The target was a SinR family protein from bacteria. No binding was measured for any design here; every structure and every effect described was computed by a structure prediction model.

Target sequence: MTVYLVSYDLNTPGQKHQKLLEAIKKYPGWARISESCYAIKTNSTVQAVYDALAAIIDRNDQLYIITVSKPWTGFGPKEVNEWLDSNL

Starting antibody, VH and VL, each chain numbered sequentially from its first residue: VH: EVQLVQSGAEVKKPGESLKISCQAFGYDFEFRAIEWIRQMPGQGLEWIGLIKPLVSDTNYNENFKGQATLSADKSSSTAYLQWSSLKASDTAMYFCARYNNRPHGNHYLDYWGQGTMVTVSS VL: DVVMTQTPLSLPVTPGEPASISCTSGQSLVDSNGNTYLHWYLQKPGQSPKLLIYKVSNRYSGVPDRFSGSGSGTDFTLKISRVEAEDVGVYFCSQILGIQVTFGQGTKLEIK

Structure prediction before any mutation:
């Protein structure tokens, strides 16, 4: 499986944000990095992830899907740090 | 190969309703918006609206709210435009087009259906 | 809605000569991220529109290099360096700054 960062910026969040998070959390693994940035673990390609998530948001919203791996560094919640150590 | 195939031409009377179809081939229908555009005879292009098939979300041109209704059937990869209470001024070629949401945010209409001519006359 | 204005509306051209089409928007087409969503479509006689140039100056796949786009902000230009018979049709500029789409009135290019 590959780990991606999913980074987004929604101009008019509302229900669209909830639908986006529901889709993100259906991937085999996920962690919340920030309010608008999630890590996901999946067998899907980067393009397949983008296509699925982009279909939920509006054309004036931003969406980036970026492959990530070790090494990593950062500071945040223990649970997120452990997720990154285990999955990257 | 990506292709959008629309239903055939229609002749209508004022006050009647319209339902035209746009069937998609060659890509994952549910992941791309379908846009609807009309062209009155000898005139330019007017955007009617879009549908996002995955979530059934729609956005409309304000000028056509209450007249146009967009829908999609994911199982048949088909988008529909319904138009209520047609007027003679609704005589036009009606196109569907695929919105491209590829990386880089190009935001264009890359494939268009062949068009459905709708004639509204008494 | 963003009004798009094209000039000229009719453009007769001698084969082999250059052609130029102007498109002006009622407001800046640059979004908060610096992207400019101005596109050009060509509708050949009896056909559906086809994408020609995207985001001001990028040629779509299969478009000959005699087509070029330029401009910024509110003023945009499509140029054909040497018009060929296959270039006849109606050229539309289009904006997708937000969710809404608007088109220019169209410029009919004809061989004279």
């Amino acid at each position: 499986m590959t780990v991606y960062l999913v980074s987004y910026d929604l101009n008019t969040p509302g229900q669209k944000h909830q639908k986006l998070l529901e889709a993100i959390k259906k991937y085999p693994g996920w962690a919340r990095i920030s309010e608008s940035c999630y890590a996901i673990k999946t067998n899907s390609t980067v393009q397949a992830v983008y296509d699925a998530l982009a279909a939920i948001i509006d054309r004036n919203d931003q969406l980036y899907i970026i492959t990530v791996s070790k090494p990593w560094t950062g500071f945040g919640p223990k649970e997120v740090n452990e997720w990154l150590d285990s999955n990257l | 190969e990506v292709q959008l195939v629309q239903s055939g031409a229609e002749v209508k009377k004022p006050g009647e309703s319209l339902k035209i179809s746009c069937q998609a081939f060659g890509y994952d229908f549910e992941f791309r918006a379908i846009e609807w555009i009309r062209q009155m005879p000898g005139q330019g292009l007017e955007w009617i609206g879009l549908i996002k098939p995955l979530v059934s979300d729609t956005n409309y041109n304000e000028n056509f709210k209450g007249q146009a209704t967009l829908s999609a059937d994911k199982s048949s990869s088909t988008a529909y435009l319904q138009w209520s209470s047609l007027k003679a001024s609704d005589t036009a070629m009606y196109f569907c087009a695929r919105y491209n949401n590829r990386p880089h945010g190009n935001h264009y209409l890359d494939y268009w259906g062949q068009g459905t001519m709708v004639t509204v006359s008494s | 809605d963003v009004v798009m204005t094209q000039t000229p509306l009719s453009l007769p051209v001698t084969p082999g000569e250059p052609a130029s089409i102007s498109c002006t928007s009622g407001q800046s087409l640059v979004d908060s991220n610096g992207n400019t969503y101005l596109h050009w479509y060509l509708q050949k006689p009896g056909q559906s529109p086809k994408l020609l140039i995207y985001k001001v100056s990028n040629r779509y796949s299969g478009v000959p290099d005699r087509f070029s786009g330029s401009g910024s902000g509110t003023d945009f230009t499509l140029k054909i360096s040497r018009v060929e018979a296959e270039d006849v049709g109606v050229y539309f500029c289009s904006q997708i700054l937000g969710i809404q789409v608007t088109f220019g009135q169209g410029t009919k290019l004809e061989i004279k």

## Round 1: VH positions 104 and 107

The first changes were VH His104Arg and His107Phe, made together in CDR-H3. The pair was expected to help, and it became the new template. His104 had made no steady contact with the target, and Arg104 gained only a light touch on target Tyr50. His107 had lain against target Arg59, and Phe107 kept that contact. A likely reason is that phenylalanine offers a larger, less polar ring to the long arginine side chain, but the two changes were not tested apart, so neither can claim the gain.

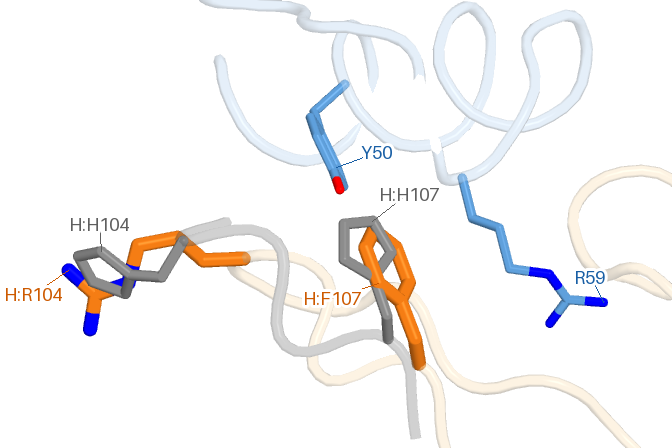
This close-up shows VH His104Arg and His107Phe beside target Tyr50 and Arg59, with old side chains in gray, new ones in orange and target residues in blue. Only one of the repeated predictions is pictured each time, with dashes for its possible hydrogen bonds; the text follows the consensus of the predictions, so the two can differ.

## Round 2: VH position 30 and VL position 99

Next came VH Glu30Thr in CDR-H1 with VL Ile99Met in CDR-L3. The calculation favored neither version over the other, and the template stayed as it was. Residue 30 grazed target Ala55 before and after. Residue 99 of VL kept its packing against target Asp58 and Asn60, along with a hydrogen bond from its backbone to target Arg59. Isoleucine and methionine are both nonpolar and similar in size, which probably explains why the contacts at that position survived.

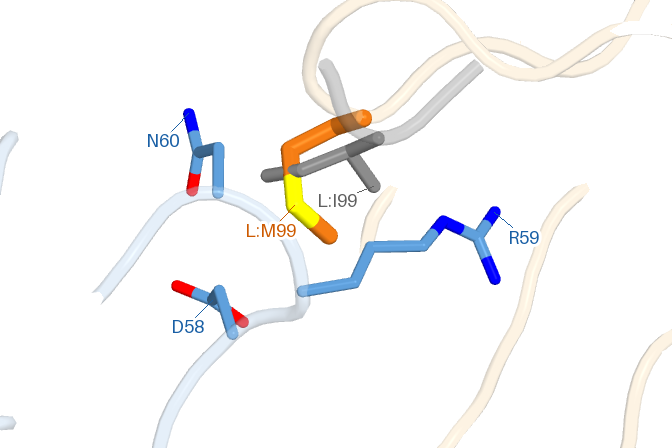
This close-up shows VL Ile99Met beside target Asp58, Arg59 and Asn60.

## Round 3: VH positions 55 and 107

This round paired VH Val55Ile in CDR-H2 with VH Phe107Gly in CDR-H3. It ranked far worse, and the template was kept. In the template, Val55 packed against target Lys19 and Ile56 and made a backbone hydrogen bond to Lys19, while Phe107 covered target Arg59. With both changes in place the model could not settle on how the chains fit together, so there were no new contacts to read. Glycine has no side chain to lay against Arg59, which may have mattered, but the round cannot separate that loss from the extra bulk at position 55.

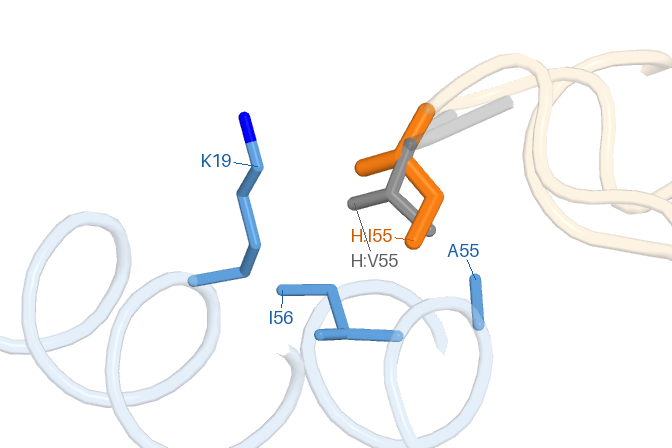
This close-up shows VH Val55Ile beside target Lys19, Ala55 and Ile56.

## Round 4: VH position 101

A single change followed, VH Asn101Leu in CDR-H3. It was predicted to bind about as tightly as the template, which therefore stood. Asn101 had made a backbone hydrogen bond to target Tyr50. Leu101 kept that bond, as one might expect when the bond does not depend on the side chain, and also packed against target Ala54 and Arg59. The contacts do not show why this added packing brought no predicted gain.

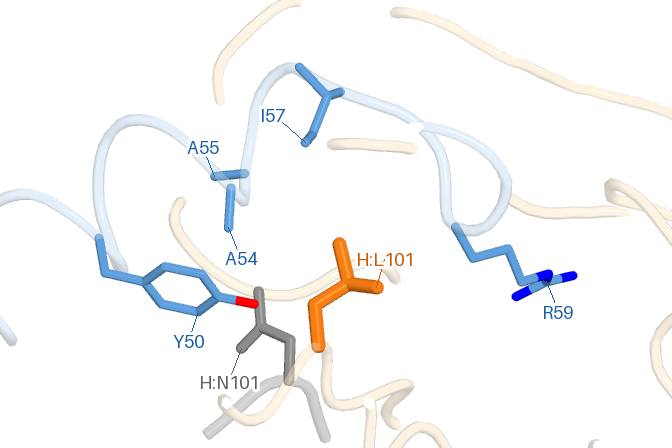
This close-up shows VH Asn101Leu beside target Tyr50, Ala54, Ala55, Ile57 and Arg59.

## Round 5: VL position 33

The change here was VL Asn33Tyr in CDR-L1. It was expected to be a weaker binder, and the template did not move. Asn33 had lightly met target Gln62. Tyr33 reached more of the target, touching Asn11, Asn60, Asp61 and Gln62, but each of those contacts was slight. All four neighbors are polar, so a large aromatic ring was probably a poorer match for them than the small amide of asparagine.

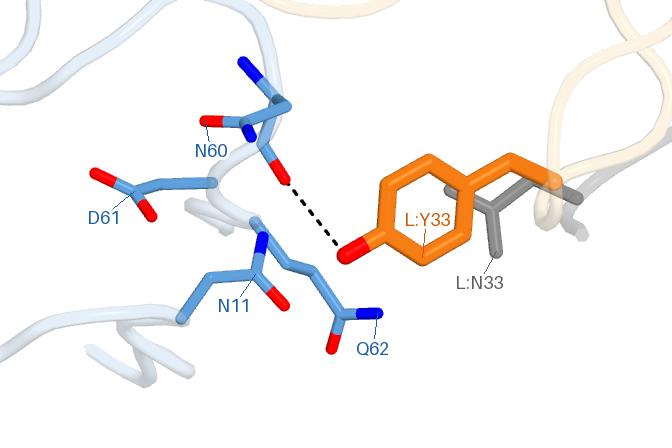
This close-up shows VL Asn33Tyr beside target Asn11, Asn60, Asp61 and Gln62.

## Round 6: VH position 57

VH Asp57Pro, in CDR-H2, was tried alone. It was strongly disfavored by the calculation, and the template was retained. Asp57 had formed a salt bridge with target Lys19. Proline carries no charge and cannot replace that bridge, which is the likeliest reason for the fall. The model no longer gave a dependable placement of the antibody on the target.

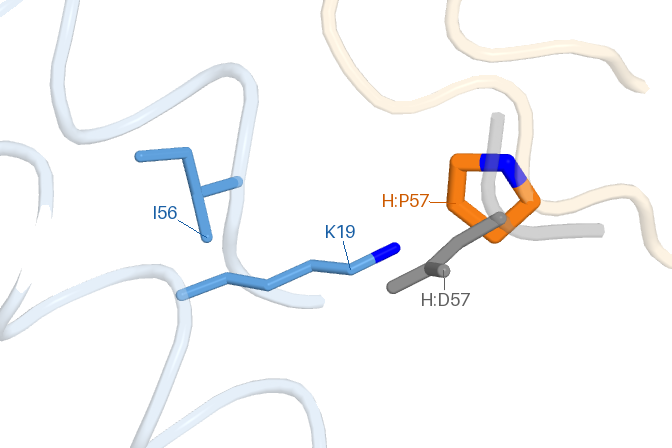
This close-up shows VH Asp57Pro beside target Lys19 and Ile56.

## Round 7: VH positions 35 and 104

Two VH changes were combined, Glu35Gln in CDR-H1 and Arg104Lys in CDR-H3. Together they were expected to hurt badly, so the template carried on unchanged. Glu35 had made a salt bridge with target Arg59, whereas Arg104 had only brushed target Tyr50. The model found no reliable arrangement for the new pair. Glutamine is close to glutamate in size but has no charge, so losing the bridge to Arg59 is a plausible cause, though the lysine at 104 was never tested separately.

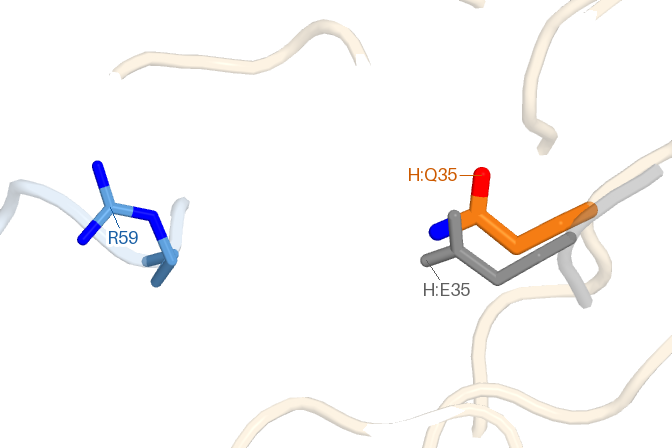
This close-up shows VH Glu35Gln beside target Arg59.

## Round 8: VH position 52

VH Lys52Val, in CDR-H2, was another single change. It was predicted to bind much more weakly, and the template remained. The side chain of Lys52 had done two jobs, making a hydrogen bond to the backbone of target Ile56 and a salt bridge with target Asp58. Valine is uncharged and nonpolar, so it could do neither, and this probably explains the loss. No trustworthy complex was predicted with Val52.

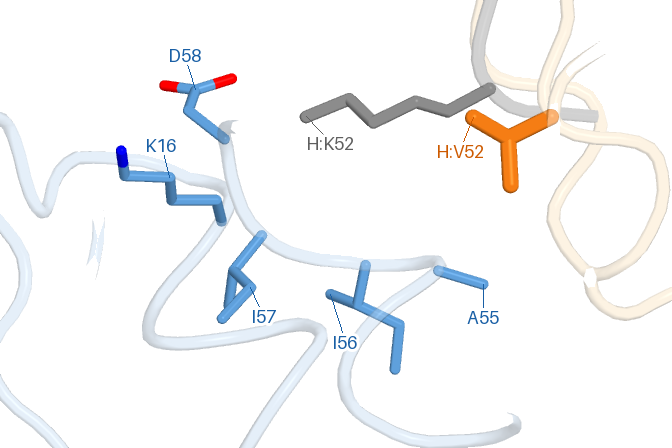
This close-up shows VH Lys52Val beside target Lys16, Ala55, Ile56, Ile57 and Asp58.

## Round 9: VH positions 54 and 107

This round joined VH Leu54Ile in CDR-H2 to VH Phe107Ala in CDR-H3. The combination ranked far worse than the template, which was kept. Leu54 had packed against target Ile56, and Phe107 against target Arg59. Once again the predicted placement fell apart, leaving no new contacts to compare. Alanine is too small to cover Arg59 as phenylalanine did, which may be part of the reason. Leucine and isoleucine differ only in shape, yet the design does not show whether that difference also counted.

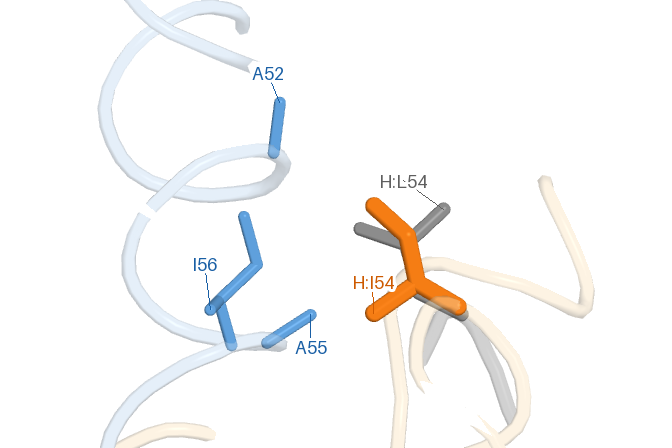
This close-up shows VH Leu54Ile beside target Ala52, Ala55 and Ile56.

## Round 10: VH positions 35 and 99

VH Glu35Arg in CDR-H1 was made together with VH Tyr99Glu in CDR-H3. The calculation strongly disfavored the pair, and the template stayed in place. Both original residues had met target Arg59, Glu35 through a salt bridge and Tyr99 by packing. The changes put a positive charge where the negative one had been and a negative charge where the aromatic ring had been. Repulsion between Arg35 and Arg59 is a reasonable suspect, but the model gave no stable complex in which to see it, and the two effects cannot be divided.

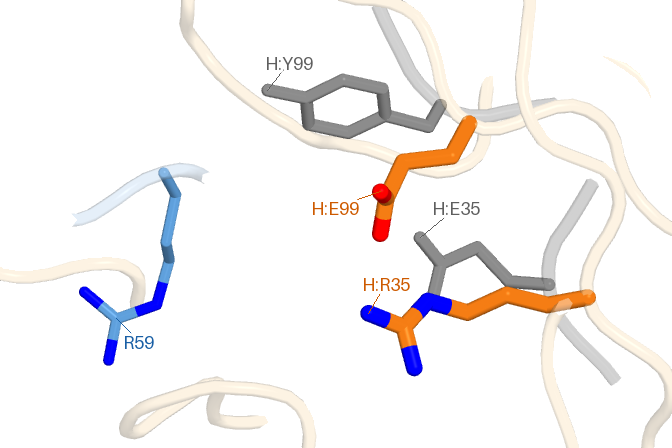
This close-up shows VH Glu35Arg and Tyr99Glu beside target Arg59.

## Round 11: VH position 57 and VL position 98

Here VH Asp57Thr in CDR-H2 was paired with VL Gly98Leu in CDR-L3. The pair ranked worse, so the template was unchanged. Thr57 still packed against target Lys19, but the salt bridge was gone, as it must be without a charge. In VL, Gly98 had lightly touched target Arg59 and Asn60, and Leu98 made a backbone hydrogen bond to Arg59. That new bond did not rescue the design, and the share of each change in the outcome is unknown.

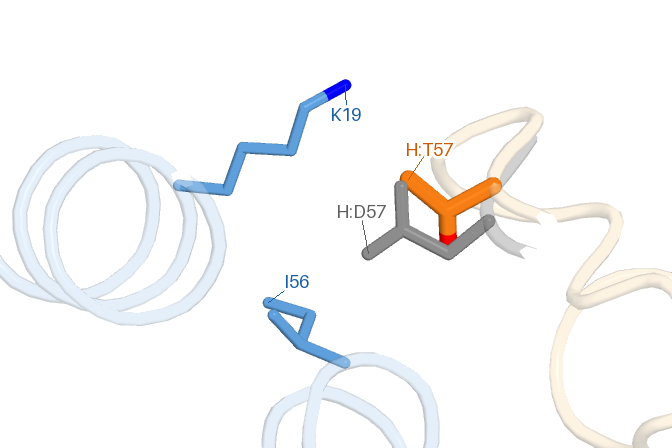
This close-up shows VH Asp57Thr beside target Lys19 and Ile56.

## Round 12: VH position 57 again

VH Asp57Asn was tested alone. It was expected to be a far weaker binder, and the template held. Asparagine is nearly the same size as aspartate but is neutral, so this was a close test of the charge itself. The salt bridge to target Lys19 could not form, and the model lost confidence in the whole placement. The contacts do not explain why this fell further than the round containing Asp57Thr.

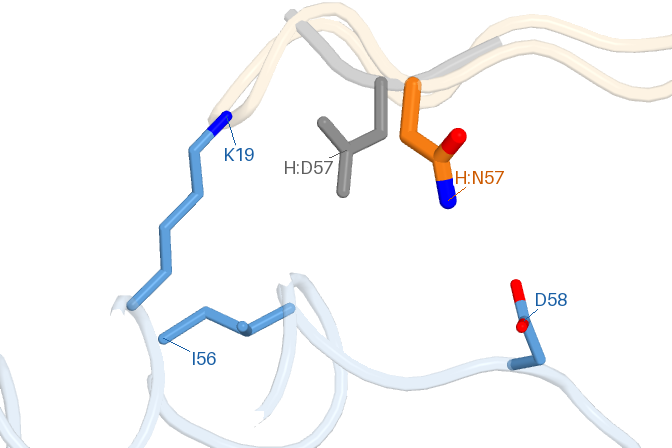
This close-up shows VH Asp57Asn beside target Lys19, Ile56 and Asp58.

## Round 13: VH position 57 and VL position 96

The next pair was VH Asp57Glu in CDR-H2 and VL Ile96His in CDR-L3. It was predicted to bind more weakly, and the template was retained. Glu57 kept the negative charge on a longer side chain, yet it lost the salt bridge with target Lys19 and sat near target Asp58, where like charges would be expected to repel. In VL, Ile96 had packed against target Arg59, while His96 only grazed it. Elsewhere in VL, Asn33 now packed against target Gln62 and Gly98 gained a backbone hydrogen bond to Arg59. These gains did not offset the losses, which cannot be assigned to one change.

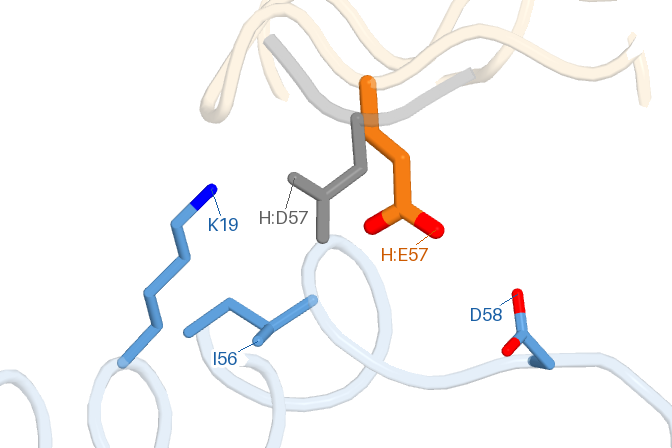
This close-up shows VH Asp57Glu beside target Lys19, Ile56 and Asp58.

## Round 14: VL positions 96 and 98

Both changes fell in CDR-L3: VL Ile96Val and Gly98Phe. They were expected to hurt greatly, and the template did not change. Val96 still packed against target Arg59, as Ile96 had. Phe98 made a backbone hydrogen bond to Arg59, where Gly98 had made only light contact with Arg59 and Asn60. On these contacts alone the design looks no poorer, so they do not explain the large drop.

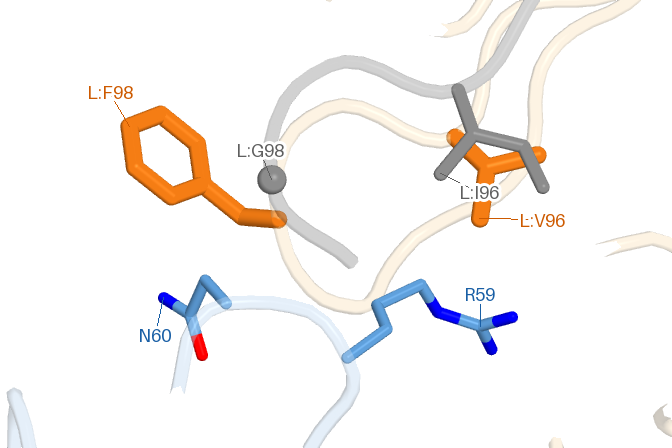
This close-up shows VL Ile96Val and Gly98Phe beside target Arg59 and Asn60.

## Round 15: VL position 98

VL Gly98Met was tried by itself. It ranked worse, and the template was kept. Met98 gained a backbone hydrogen bond to target Arg59, but VH Phe107 lost its packing against that same arginine. Glycine has no side chain and methionine has a long one, so the added bulk may have disturbed the arrangement around Arg59.

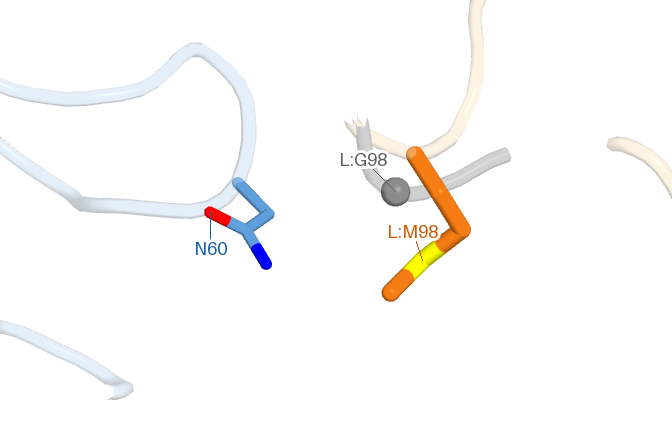
This close-up shows VL Gly98Met beside target Asn60.

## Round 16: VH position 31

The change was VH Phe31Leu in CDR-H1. It was favored by the calculation and became the new template. Phe31 had packed against target Ala52 and Ala55, whereas Leu31 made only light contact with Asp51, Ala52 and Ala55. The contacts thus became looser while the ranking improved, and they do not explain the gain. Perhaps a smaller nonpolar side chain simply suits the small alanines better.

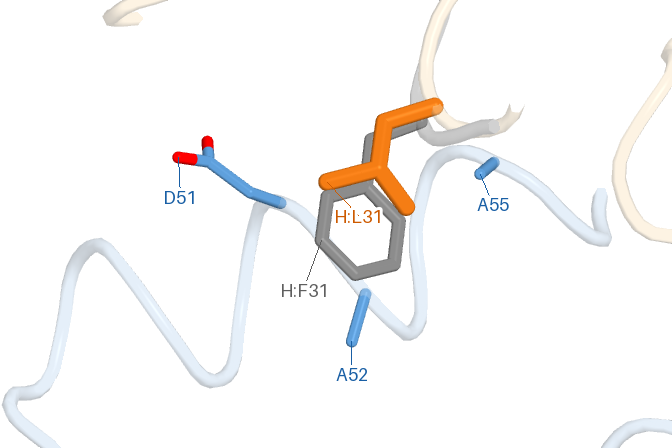
This close-up shows VH Phe31Leu beside target Asp51, Ala52 and Ala55.

## Round 17: VH position 101 again

VH Asn101Tyr returned to CDR-H3, now on the template carrying Leu31. It was expected to be a weaker binder, so the template stood. Tyr101 kept the backbone hydrogen bond to target Tyr50, packed against Tyr50, Asp51, Ala54 and Ala55, and added a side-chain hydrogen bond to the backbone of Asp51. In exchange, VH Pro103 lost its backbone hydrogen bond to target Gln47 and VL Ile99 lost its packing against target Asn60. The large ring probably won its own contacts at its neighbors' expense.

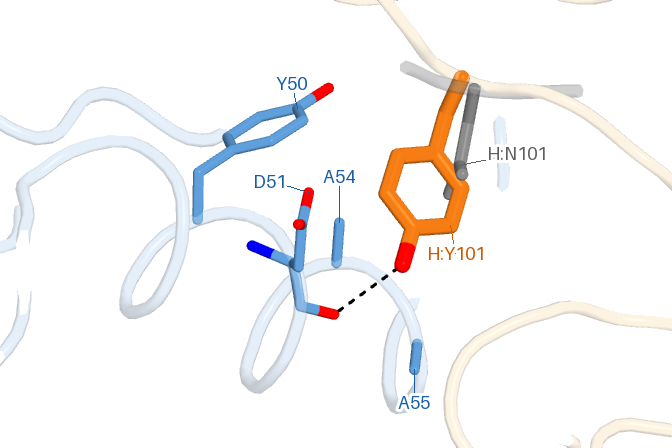
This close-up shows VH Asn101Tyr beside target Tyr50, Asp51, Ala54 and Ala55.

## Round 18: VH positions 31 and 102

VH Leu31Ile in CDR-H1 was combined with VH Arg102Lys in CDR-H3. The pair was disfavored by the calculation, and the template was kept. Ile31 packed more firmly, against target Asp51 and Ala55. Arg102 had both packed against Asp51 and formed a salt bridge with it, but Lys102 merely touched target Tyr50. VH Pro103 gained packing against Tyr50 but lost its backbone hydrogen bond to Gln47, VH Gly105 lost its own to Tyr50, and VL Ile99 lost its packing against Asn60. Lysine has the same charge as arginine, so charge alone was apparently not enough to hold Asp51, though the change at 31 may also have contributed.

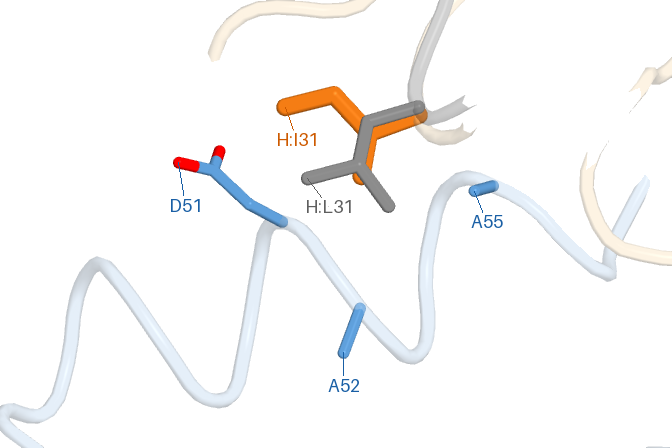
This close-up shows VH Leu31Ile beside target Asp51, Ala52 and Ala55.

## The best design

The best design was the template from Round 16, which differed from the start by VH Phe31Leu, His104Arg and His107Phe. It ranked far better than the starting antibody, and its interface was predicted with moderate confidence.

Best design, VH and VL: VH: EVQLVQSGAEVKKPGESLKISCQAFGYDFELRAIEWIRQMPGQGLEWIGLIKPLVSDTNYNENFKGQATLSADKSSSTAYLQWSSLKASDTAMYFCARYNNRPRGNFYLDYWGQGTMVTVSS VL: DVVMTQTPLSLPVTPGEPASISCTSGQSLVDSNGNTYLHWYLQKPGQSPKLLIYKVSNRYSGVPDRFSGSGSGTDFTLKISRVEAEDVGVYFCSQILGIQVTFGQGTKLEIK

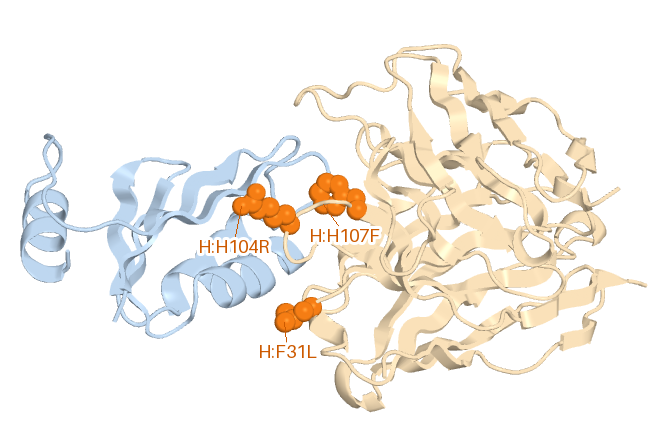
This view shows the whole final complex, with the target in pale blue, the binder in pale orange and the side chains that differ from the start as orange spheres.

## What this target wants from a binder

The predictions favored matching the target's charges. Target Lys19 wanted an aspartate at VH 57: asparagine and proline each ranked far worse alone, and the designs with threonine or the longer glutamate also fell, though each carried a second change. Target Asp58 and the backbone of Ile56 wanted the lysine at VH 52, and valine there was strongly disfavored.

Target Arg59 was the busiest point. It was met by a negative charge at VH 35, aromatic rings at VH 99 and 107, and a nonpolar side chain at VL 96. Every design that altered 35 or 99, or shrank 107 to glycine or alanine, ranked far worse, but always with a partner change, so these lessons are likely rather than proven. The evidence for VL 96 is weaker still, for the same reason. Arginine at VH 102, bridged to target Asp51, also looks worth keeping, with the same caution.

Near the target's alanines, leucine at VH 31 was favored over phenylalanine. VH 101 accepted asparagine or leucine but not the bulkier tyrosine, which cost contacts nearby. In VL, position 98 was best left as glycine, since methionine alone ranked worse and the designs with leucine or phenylalanine did too. VL 33 preferred a small polar asparagine to tyrosine. VH 30 and VL 99 seemed tolerant, at least for the pair tried.

What the predictions advise against is removing or reversing a paired charge, and adding bulk where the fit is already close. They also warn against counting contacts: several designs gained some and still ranked no better.